Nanobody edits against excinuclease ABC subunit A

The target was bacterial excinuclease ABC subunit A: MIQSFKCKDTQALYEGSSPRRFKAFVAVAERKLAQLDAAQTLDFLKAPPGNRLEALKGDRKGQHSIRINDQWRICFAWSVVGPVDVEIVDYH

The starting nanobody, numbered sequentially along its chain, was: QLQLVESGGGLVQAGGSMRLSCAASGTISDYSMGWHRQAPGKQRELVAKINSYATKYDDSVKGRFTISRDNTKNTVYLQMNSLKVEDTAVYYCAAIYVSPDFSRYWGQGTQVTVSS

Predicted complex (target, then binder):
């Protein structure tokens, strides 16, 4: 289960709101956050393949992402109790 | 379509206890179930959630509230102890199914009012 959010807008979307900057993809982001919340392991997120589960590098080393679309991703760290510091990130 | 009906809300004095129930119209064993609340002038917030292997609570309710489920009765409960005035809100039951297709259902809500 998701334990924490790094972004208040991401948390608001998860809790059923439609933040203005995410409006174009709210439905997709909601589904992906629900998948992340249901995941018992990282490997659960490899399906569907469109998630494009990726271990991040550089400034985000220790984090992972799943894809919303060509521009936006959900980034998170995987803790022993589940996903933490979840945020929707603009990723060109 | 899954229908959710909350019950058990009402008026309670601060320090008291209350148990909310959420009766589902069908099998809930494959759903992630949760309780949310919305106080006047505030955004809806997660209170507690339960799936097949975990529970999670908002920090403001930890140690006071307990979520549980009875899959044989298709019912989810929220036991609320040591109630505070700030717990006053409309409480909503939610059900989320993620595979094979995403579905999300909300109940109509039940009012909980905590008086000092």
């Amino acid at each position: 289960m998701i334990q924490s959010f790094k972004c208040k807008d991401t948390q608001a979307l998860y809790e059923g709101s439609s933040p203005r900057r995410f409006k174009a993809f709210v439905a997709v982001a909601e589904r992906k956050l629900a998948q992340l919340d249901a995941a018992q392991t990282l490997d659960f997120l490899k399906a569907p393949p469109g998630n494009r589960l990726e271990a991040l590098k550089g400034d985000r080393k220790g984090q992972h992402s799943i894809r919303i679309n060509d521009q936006w991703r959900i980034c998170f760290a995987w803790s022993v109790v589940g996903p933490v510091d979840v945020e929707i990130v603009d990723y060109h | 379509q899954l229908q959710l009906v909350e019950s058990g809300g009402g008026l309670v004095q601060a320090g008291g206890s209350m148990r909310l129930s959420c009766a589902a119209s069908g099998t809930i064993s494959d759903y992630s179930m949760g309780w949310h609340r919305q106080a006047p002038g505030k955004q809806r917030e997660l209170v507690a959630k339960i799936n097949s292997y975990a529970t999670k609570y908002d920090d403001s309710v930890k140690g006071r509230f307990t979520i549980s489920r009875d899959n044989t009765k298709n019912t989810v409960y929220l036991q609320m102890n040591s109630l505070k005035v700030e717990d006053t809100a409309v409480y909503y039951c939610a059900a989320i199914y993620v595979s094979p297709d995403f579905s999300r259902y909300w109940g109509q809500g039940t009012q909980v009012t905590v008086s000092s």

All structures and outcomes here were computed, so each verdict reflects a predicted interface and not a measured affinity.

Trial 1 combined Y53R, A54S, K56F and Y97R, and predicted affinity decreased. In the starting binder, Y53, A54 and K56 of CDR2 rested against target Q40, M1 and Q3, respectively, while binder Y97 had no lasting contact. The variant could not be placed reliably, so the cause was unclear. The starting design remained the current lead.

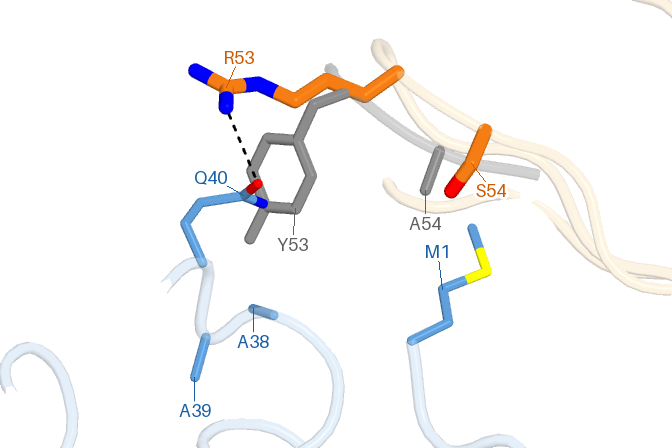
Y53R and A54S near target M1 and A38 to Q40, with old side chains gray, new ones orange and target residues blue. Here and below, any dashes link polar atoms that lie close in one sampled model; a bond that most other predictions lack is treated as absent in the text.

In trial 2, S32A, Y53R and V98I were expected to hurt greatly. Binder S32 had grazed target D37, Y53 had met target Q40, and V98 had lain against target A34. No dependable pose emerged. Both rejected variants replaced the ring at position 53 with a flexible, charged arginine, making that edit a suspect, though neither isolated it.

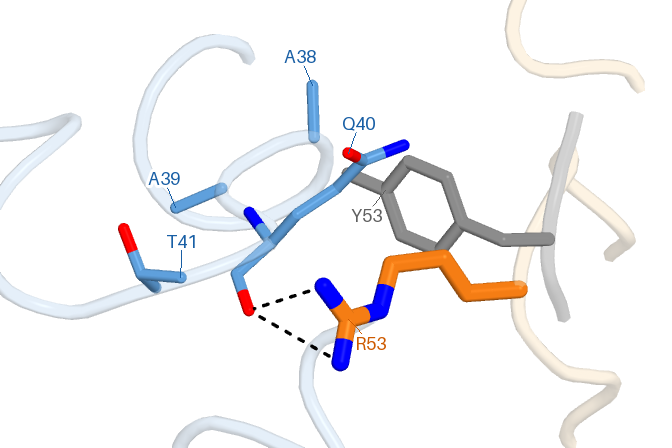
Y53R beside target A38, A39, Q40 and T41.

Trial 3 paired Y53F with K56L, and predicted affinity increased. Without the hydroxyl, binder F53 lay against target A38 and A39 as well as Q40. Binder L56 kept the contact with target Q3 and added M1. Broader nonpolar contact at either site may have explained the gain. Both edits entered the current lead.

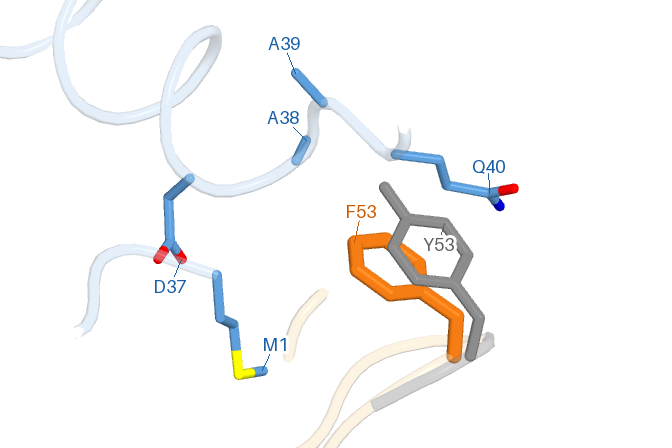
Y53F beside target M1 and D37 to Q40.

Trial 4 tried F102Y and R104K in CDR3, leaving predicted affinity about the same. Binder Y102 stayed against target R31 and A34 but no longer met E30. Binder K104 kept the salt bridge to target E30 without the arginine's packing. Retaining a ring and a positive charge apparently sufficed, but neither edit was kept.

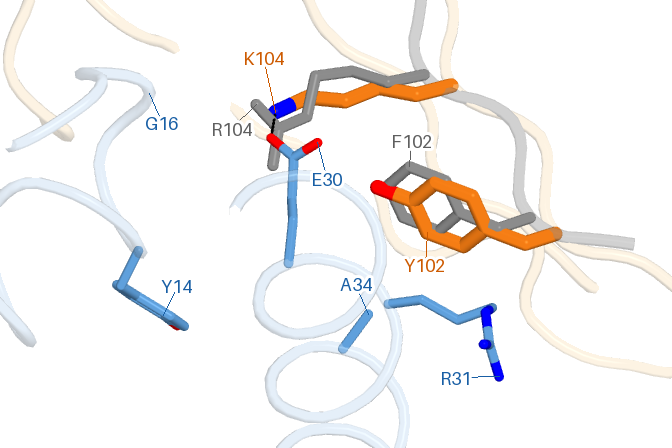
F102Y and R104K near target E30, R31 and A34.

R104N alone, in trial 5, was expected to reduce affinity sharply. Binder R104 had packed against target E30 and formed a salt bridge with it. The shorter, neutral asparagine probably could supply neither the reach nor the charge. The variant had no reliable pose and was dropped.

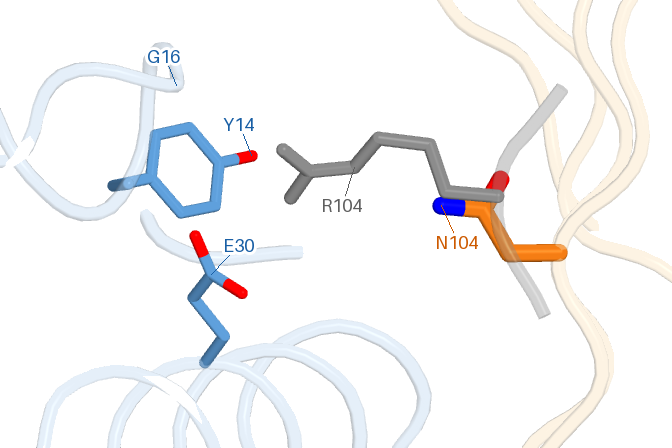
R104N near target Y14, G16 and E30.

Trial 6 made I96L and V98I, and predicted affinity fell. Binder L96 settled against target A34, which I96 had only brushed, while position 98 kept target A34 and traded Q35 for A38. These contacts did not explain the decline, and the current lead stood.

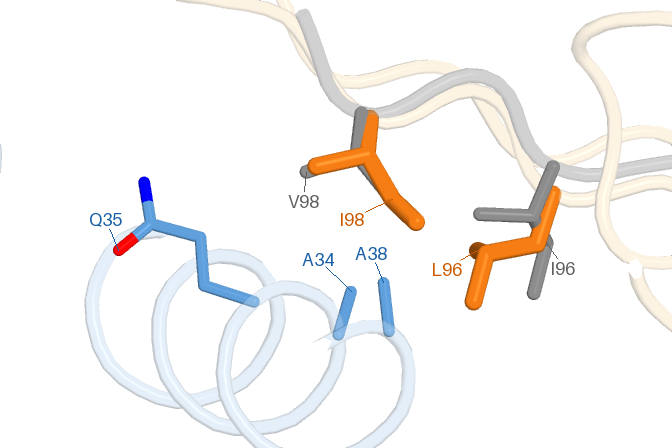
V98I and I96L beside target A34, Q35 and A38.

In trial 7, L56K, D101S and R104K were together expected to enhance affinity. The restored binder K56 only skimmed target M1, I2, Q3 and Y14, where leucine had packed against M1 and Q3. Binder position 101 still had no lasting contact, and K104 retained the salt bridge to target E30. In the binder framework, H36 gained packing and a backbone hydrogen bond with target E15, and L46 reached target Y14. These added contacts may have driven the gain, though no single edit could be credited. All three were carried forward.

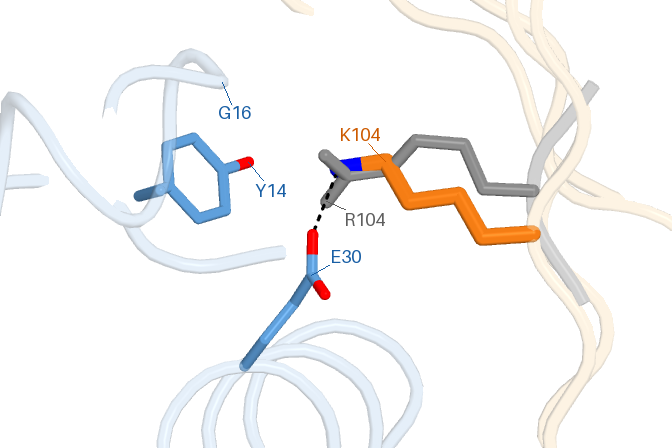
R104K near target Y14, G16 and E30.

Trial 8 introduced F53Y, T55I, P100E and K104R, which were expected to hurt. Binder Y53 added hydrogen bonding to the target backbone at M1 and D37 to A39, and R104 did so at Y14. Binder I55 and E100 only grazed target M1 and R31, and K56 packed against target I2 and Q3. However, the framework contacts gained in trial 7 disappeared, perhaps outweighing the new bonds. The edits were discarded.

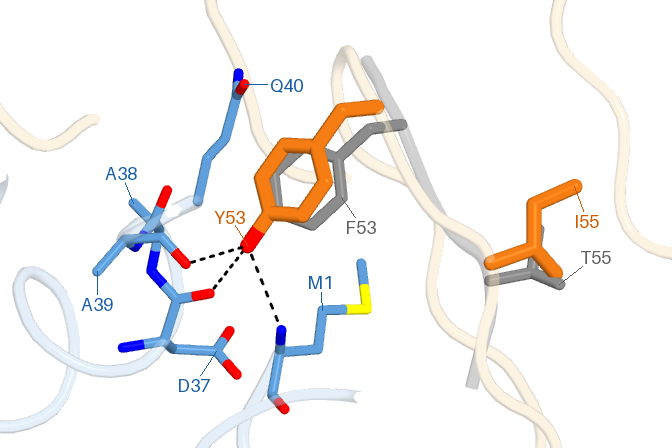
F53Y and T55I near target M1 and D37 to Q40.

With F102T in trial 9, predicted affinity decreased steeply. The binder's ring had covered target E30, R31 and A34 along a helix, a surface that a small, polar threonine probably could not span. No trustworthy pose was found, and F102 stayed.

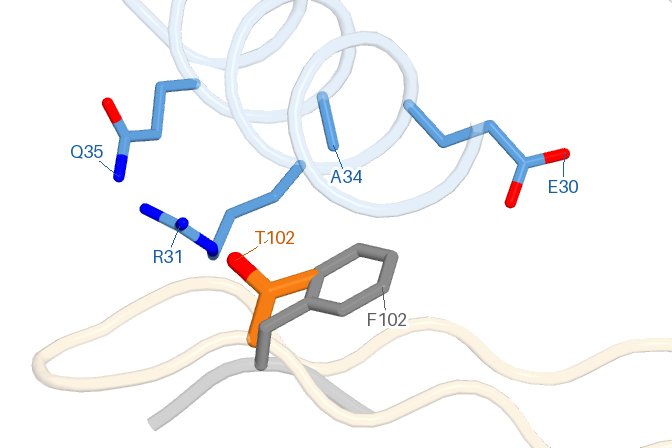
F102T beside target E30, R31, A34 and Q35.

Trial 10 combined F53V, A54S, S101D and K104R, and was expected to hurt badly. It gave no reliable pose and was set aside. Binder D101 and R104 had been present in earlier leads, so suspicion fell more on shrinking F53 against target A38 and Q40, or on adding a polar serine where A54 met target M1.

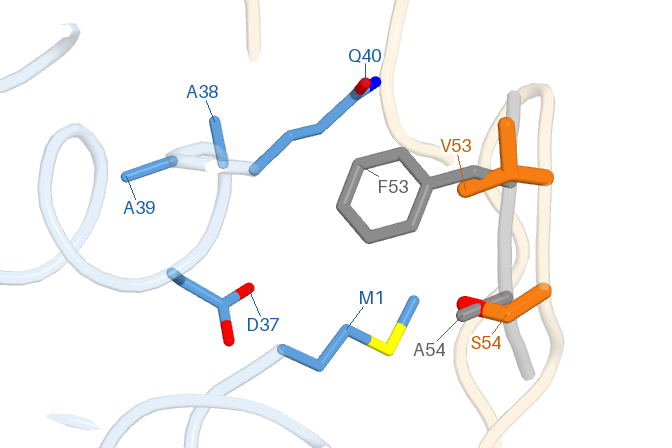
F53V and A54S near target M1, A38 and Q40.

A54V and T55W, in trial 11, greatly decreased predicted affinity. Binder A54 had sat against target M1, with T55 just touching it. Larger side chains may have crowded the target's N-terminus, but the variant's placement was too uncertain to show this. Neither was kept.

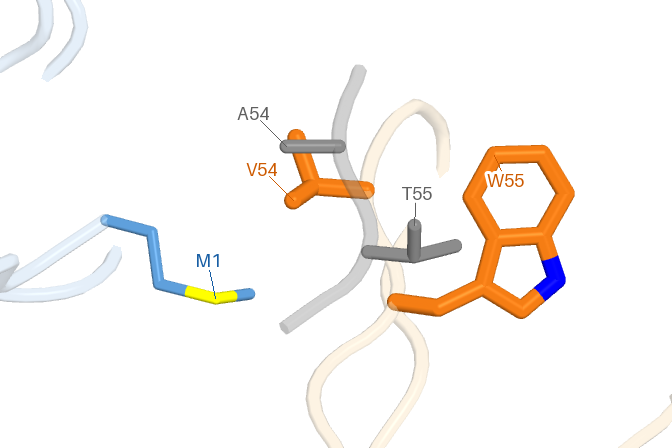
A54V and T55W beside target M1.

Trial 12 paired K56I with I96L and was expected to reduce affinity strongly. Binder I56 turned light contacts with target M1 and Y14 into packing, position 96 still only brushed target A34, and binder H36 lost its packing against target E15. These modest shifts hardly explained so large a drop. As in trial 6, a pair containing I96L was rejected.

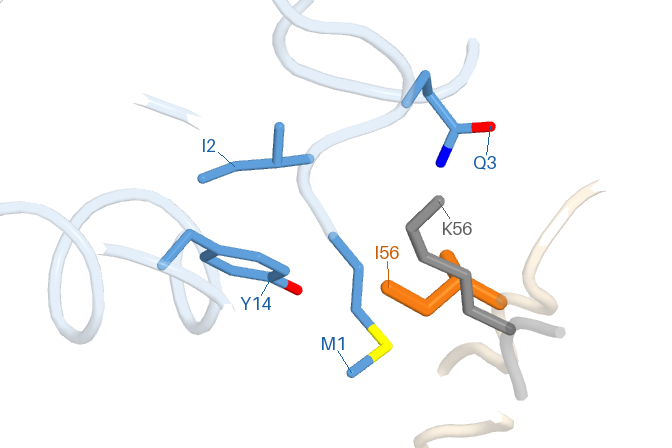
K56I among target M1, I2, Q3 and Y14.

In trial 13, K49D, K56L and I96T lowered predicted affinity sharply. Binder K49 had rested on target M1 and formed a salt bridge with target D37, whereas K56 and I96 made only light contacts. Aspartate could have repelled D37, although no dependable pose was available to check. The current lead was unchanged.

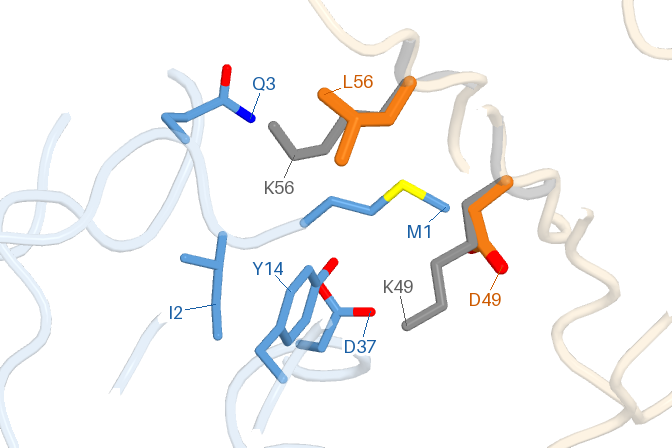
K49D and K56L, overlaid on the earlier design's pose, near target M1, Y14 and D37.

Trial 14 made F102E and K104N, which were expected to hurt severely. The edits removed both the binder's ring against the target helix and its salt bridge to target E30, and probably brought a negative charge near that glutamate. The variant could not be placed with confidence and was dropped.

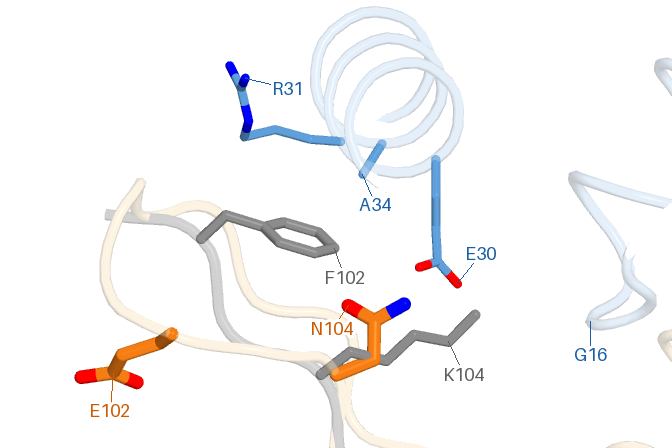
F102E and K104N, overlaid on the earlier design's pose, near target E30, R31 and A34.

Trial 15 brought N51W, T55W, F102W and K104N, with a large decrease in predicted affinity. Binder N51 and T55 had bordered target M1, and F102 and K104 had engaged target E30. Crowding by tryptophan or loss of the charge could have been responsible, but no reliable pose distinguished them. None was retained.

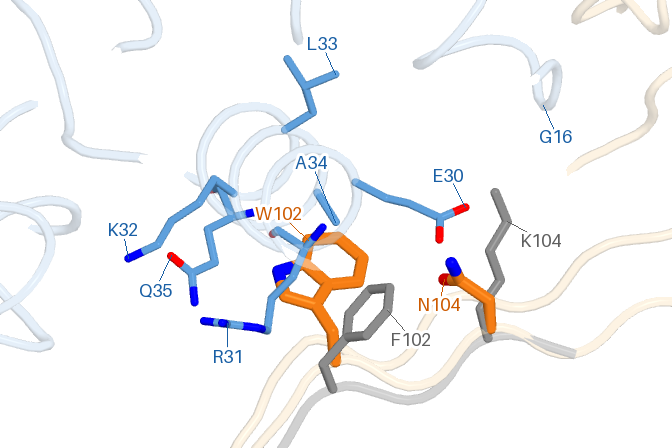
F102W and K104N, overlaid on the earlier design's pose, near target E30 to Q35.

In trial 16, K49V, F53W, A54M and F102L were expected to reduce affinity greatly. They removed the binder's charge opposite target D37, enlarged the side chains facing target A38, Q40 and M1, and took away the ring beside target R31. With no credible pose, blame could not be divided, and the current lead held.

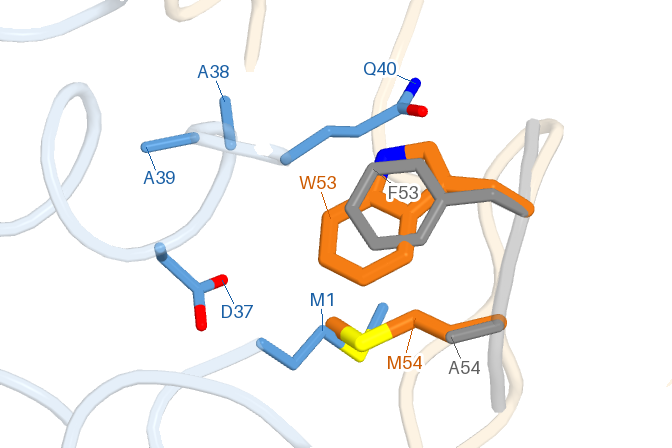
F53W and A54M, overlaid on the earlier design's pose, near target M1, A38 and Q40.

Trial 17 made I50V alone, and predicted affinity increased. Either side chain only grazed target M1, but binder K56 gained a hydrogen bond to the backbone of target I2, and binder V98 reached target A38. The smaller valine may have acted indirectly, letting nearby loops settle. It joined the current lead.

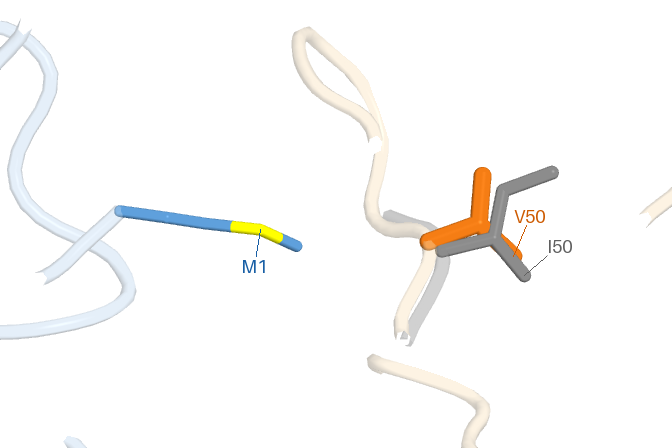
I50V beside target M1.

K49G, in trial 18, was expected to hurt. Glycine lost the salt bridge to target D37 and most of the contact with target M1. Binder H36 also let go of target E15, and V98 of target Q35. New contacts from binder K56 to target M1 and Y14 apparently did not compensate, and K49 stayed.

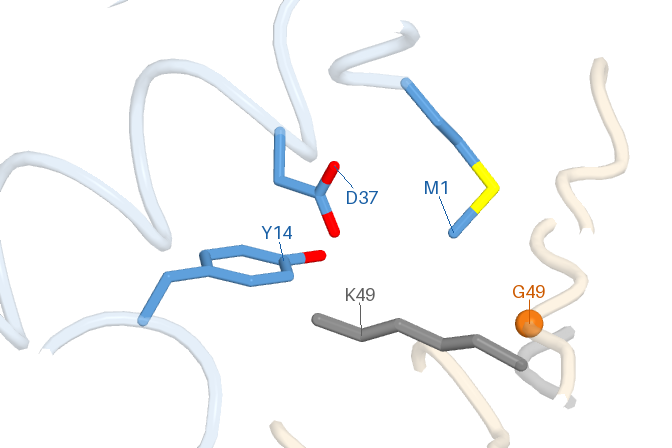
K49G near target M1, Y14 and D37.

Trial 19 combined S32A, I96T, F102Y and S103K, and the set was expected to help. Binder position 32 lost a faint contact with target M1, T96 still brushed target A34, and position 103 remained without a steady partner. Binder Y102 kept target R31 and A34 but left E30. Binder V98 also lost target Q35, and K104 lost its salt bridge to target E30. The contacts did not account for the gain. All four edits were kept.

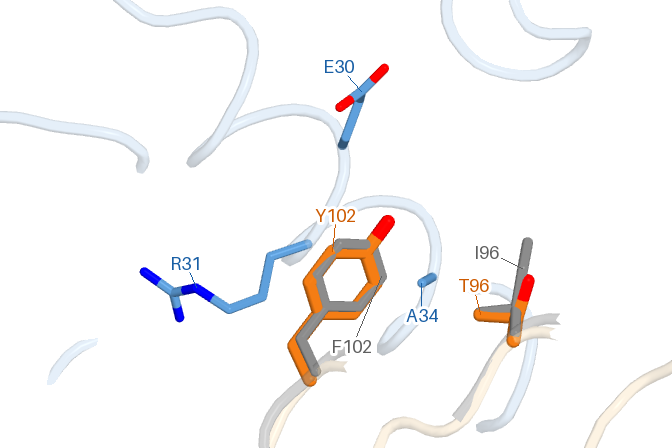
F102Y and I96T near target E30, R31 and A34.

The best design came from trial 19 and carried S32A, I50V, Y53F, I96T, D101S, F102Y, S103K and R104K. Its modelled interface was confident, and its predicted affinity was far above that of the start: QLQLVESGGGLVQAGGSMRLSCAASGTISDYAMGWHRQAPGKQRELVAKVNSFATKYDDSVKGRFTISRDNTKNTVYLQMNSLKVEDTAVYYCAATYVSPSYKKYWGQGTQVTVSS

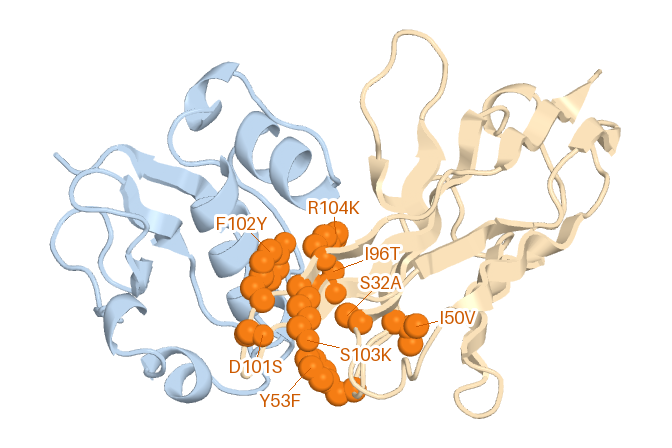
The final complex, with the target pale blue, the binder pale orange and side chains that differ from the start as orange spheres.

Overall, the predictions favored a binder whose CDR2 gathered around target M1 and D37 to Q40. That meant a lysine at binder position 49 to pair with target D37, valine at 50, compact N51 and A54 against target M1, and phenylalanine at 53 against target A38 and Q40. In CDR3 they favored V98 against target A34 and A38, and phenylalanine or tyrosine at 102 over target R31 and A34. Position 104 suited a long, positive side chain, although its salt bridge to target E30 was absent from the best design. Binder framework residues H36, L46 and W106 completed the interface along target Y14 to G16.

The predictions disfavored glycine at binder position 49, threonine at 102 and asparagine at 104, each tested alone. Less certainly, since the edits came in groups, they argued against acidic residues facing target D37 or E30, arginine or valine at 53, leucine at 96, and added bulk at 51, 54 and 55.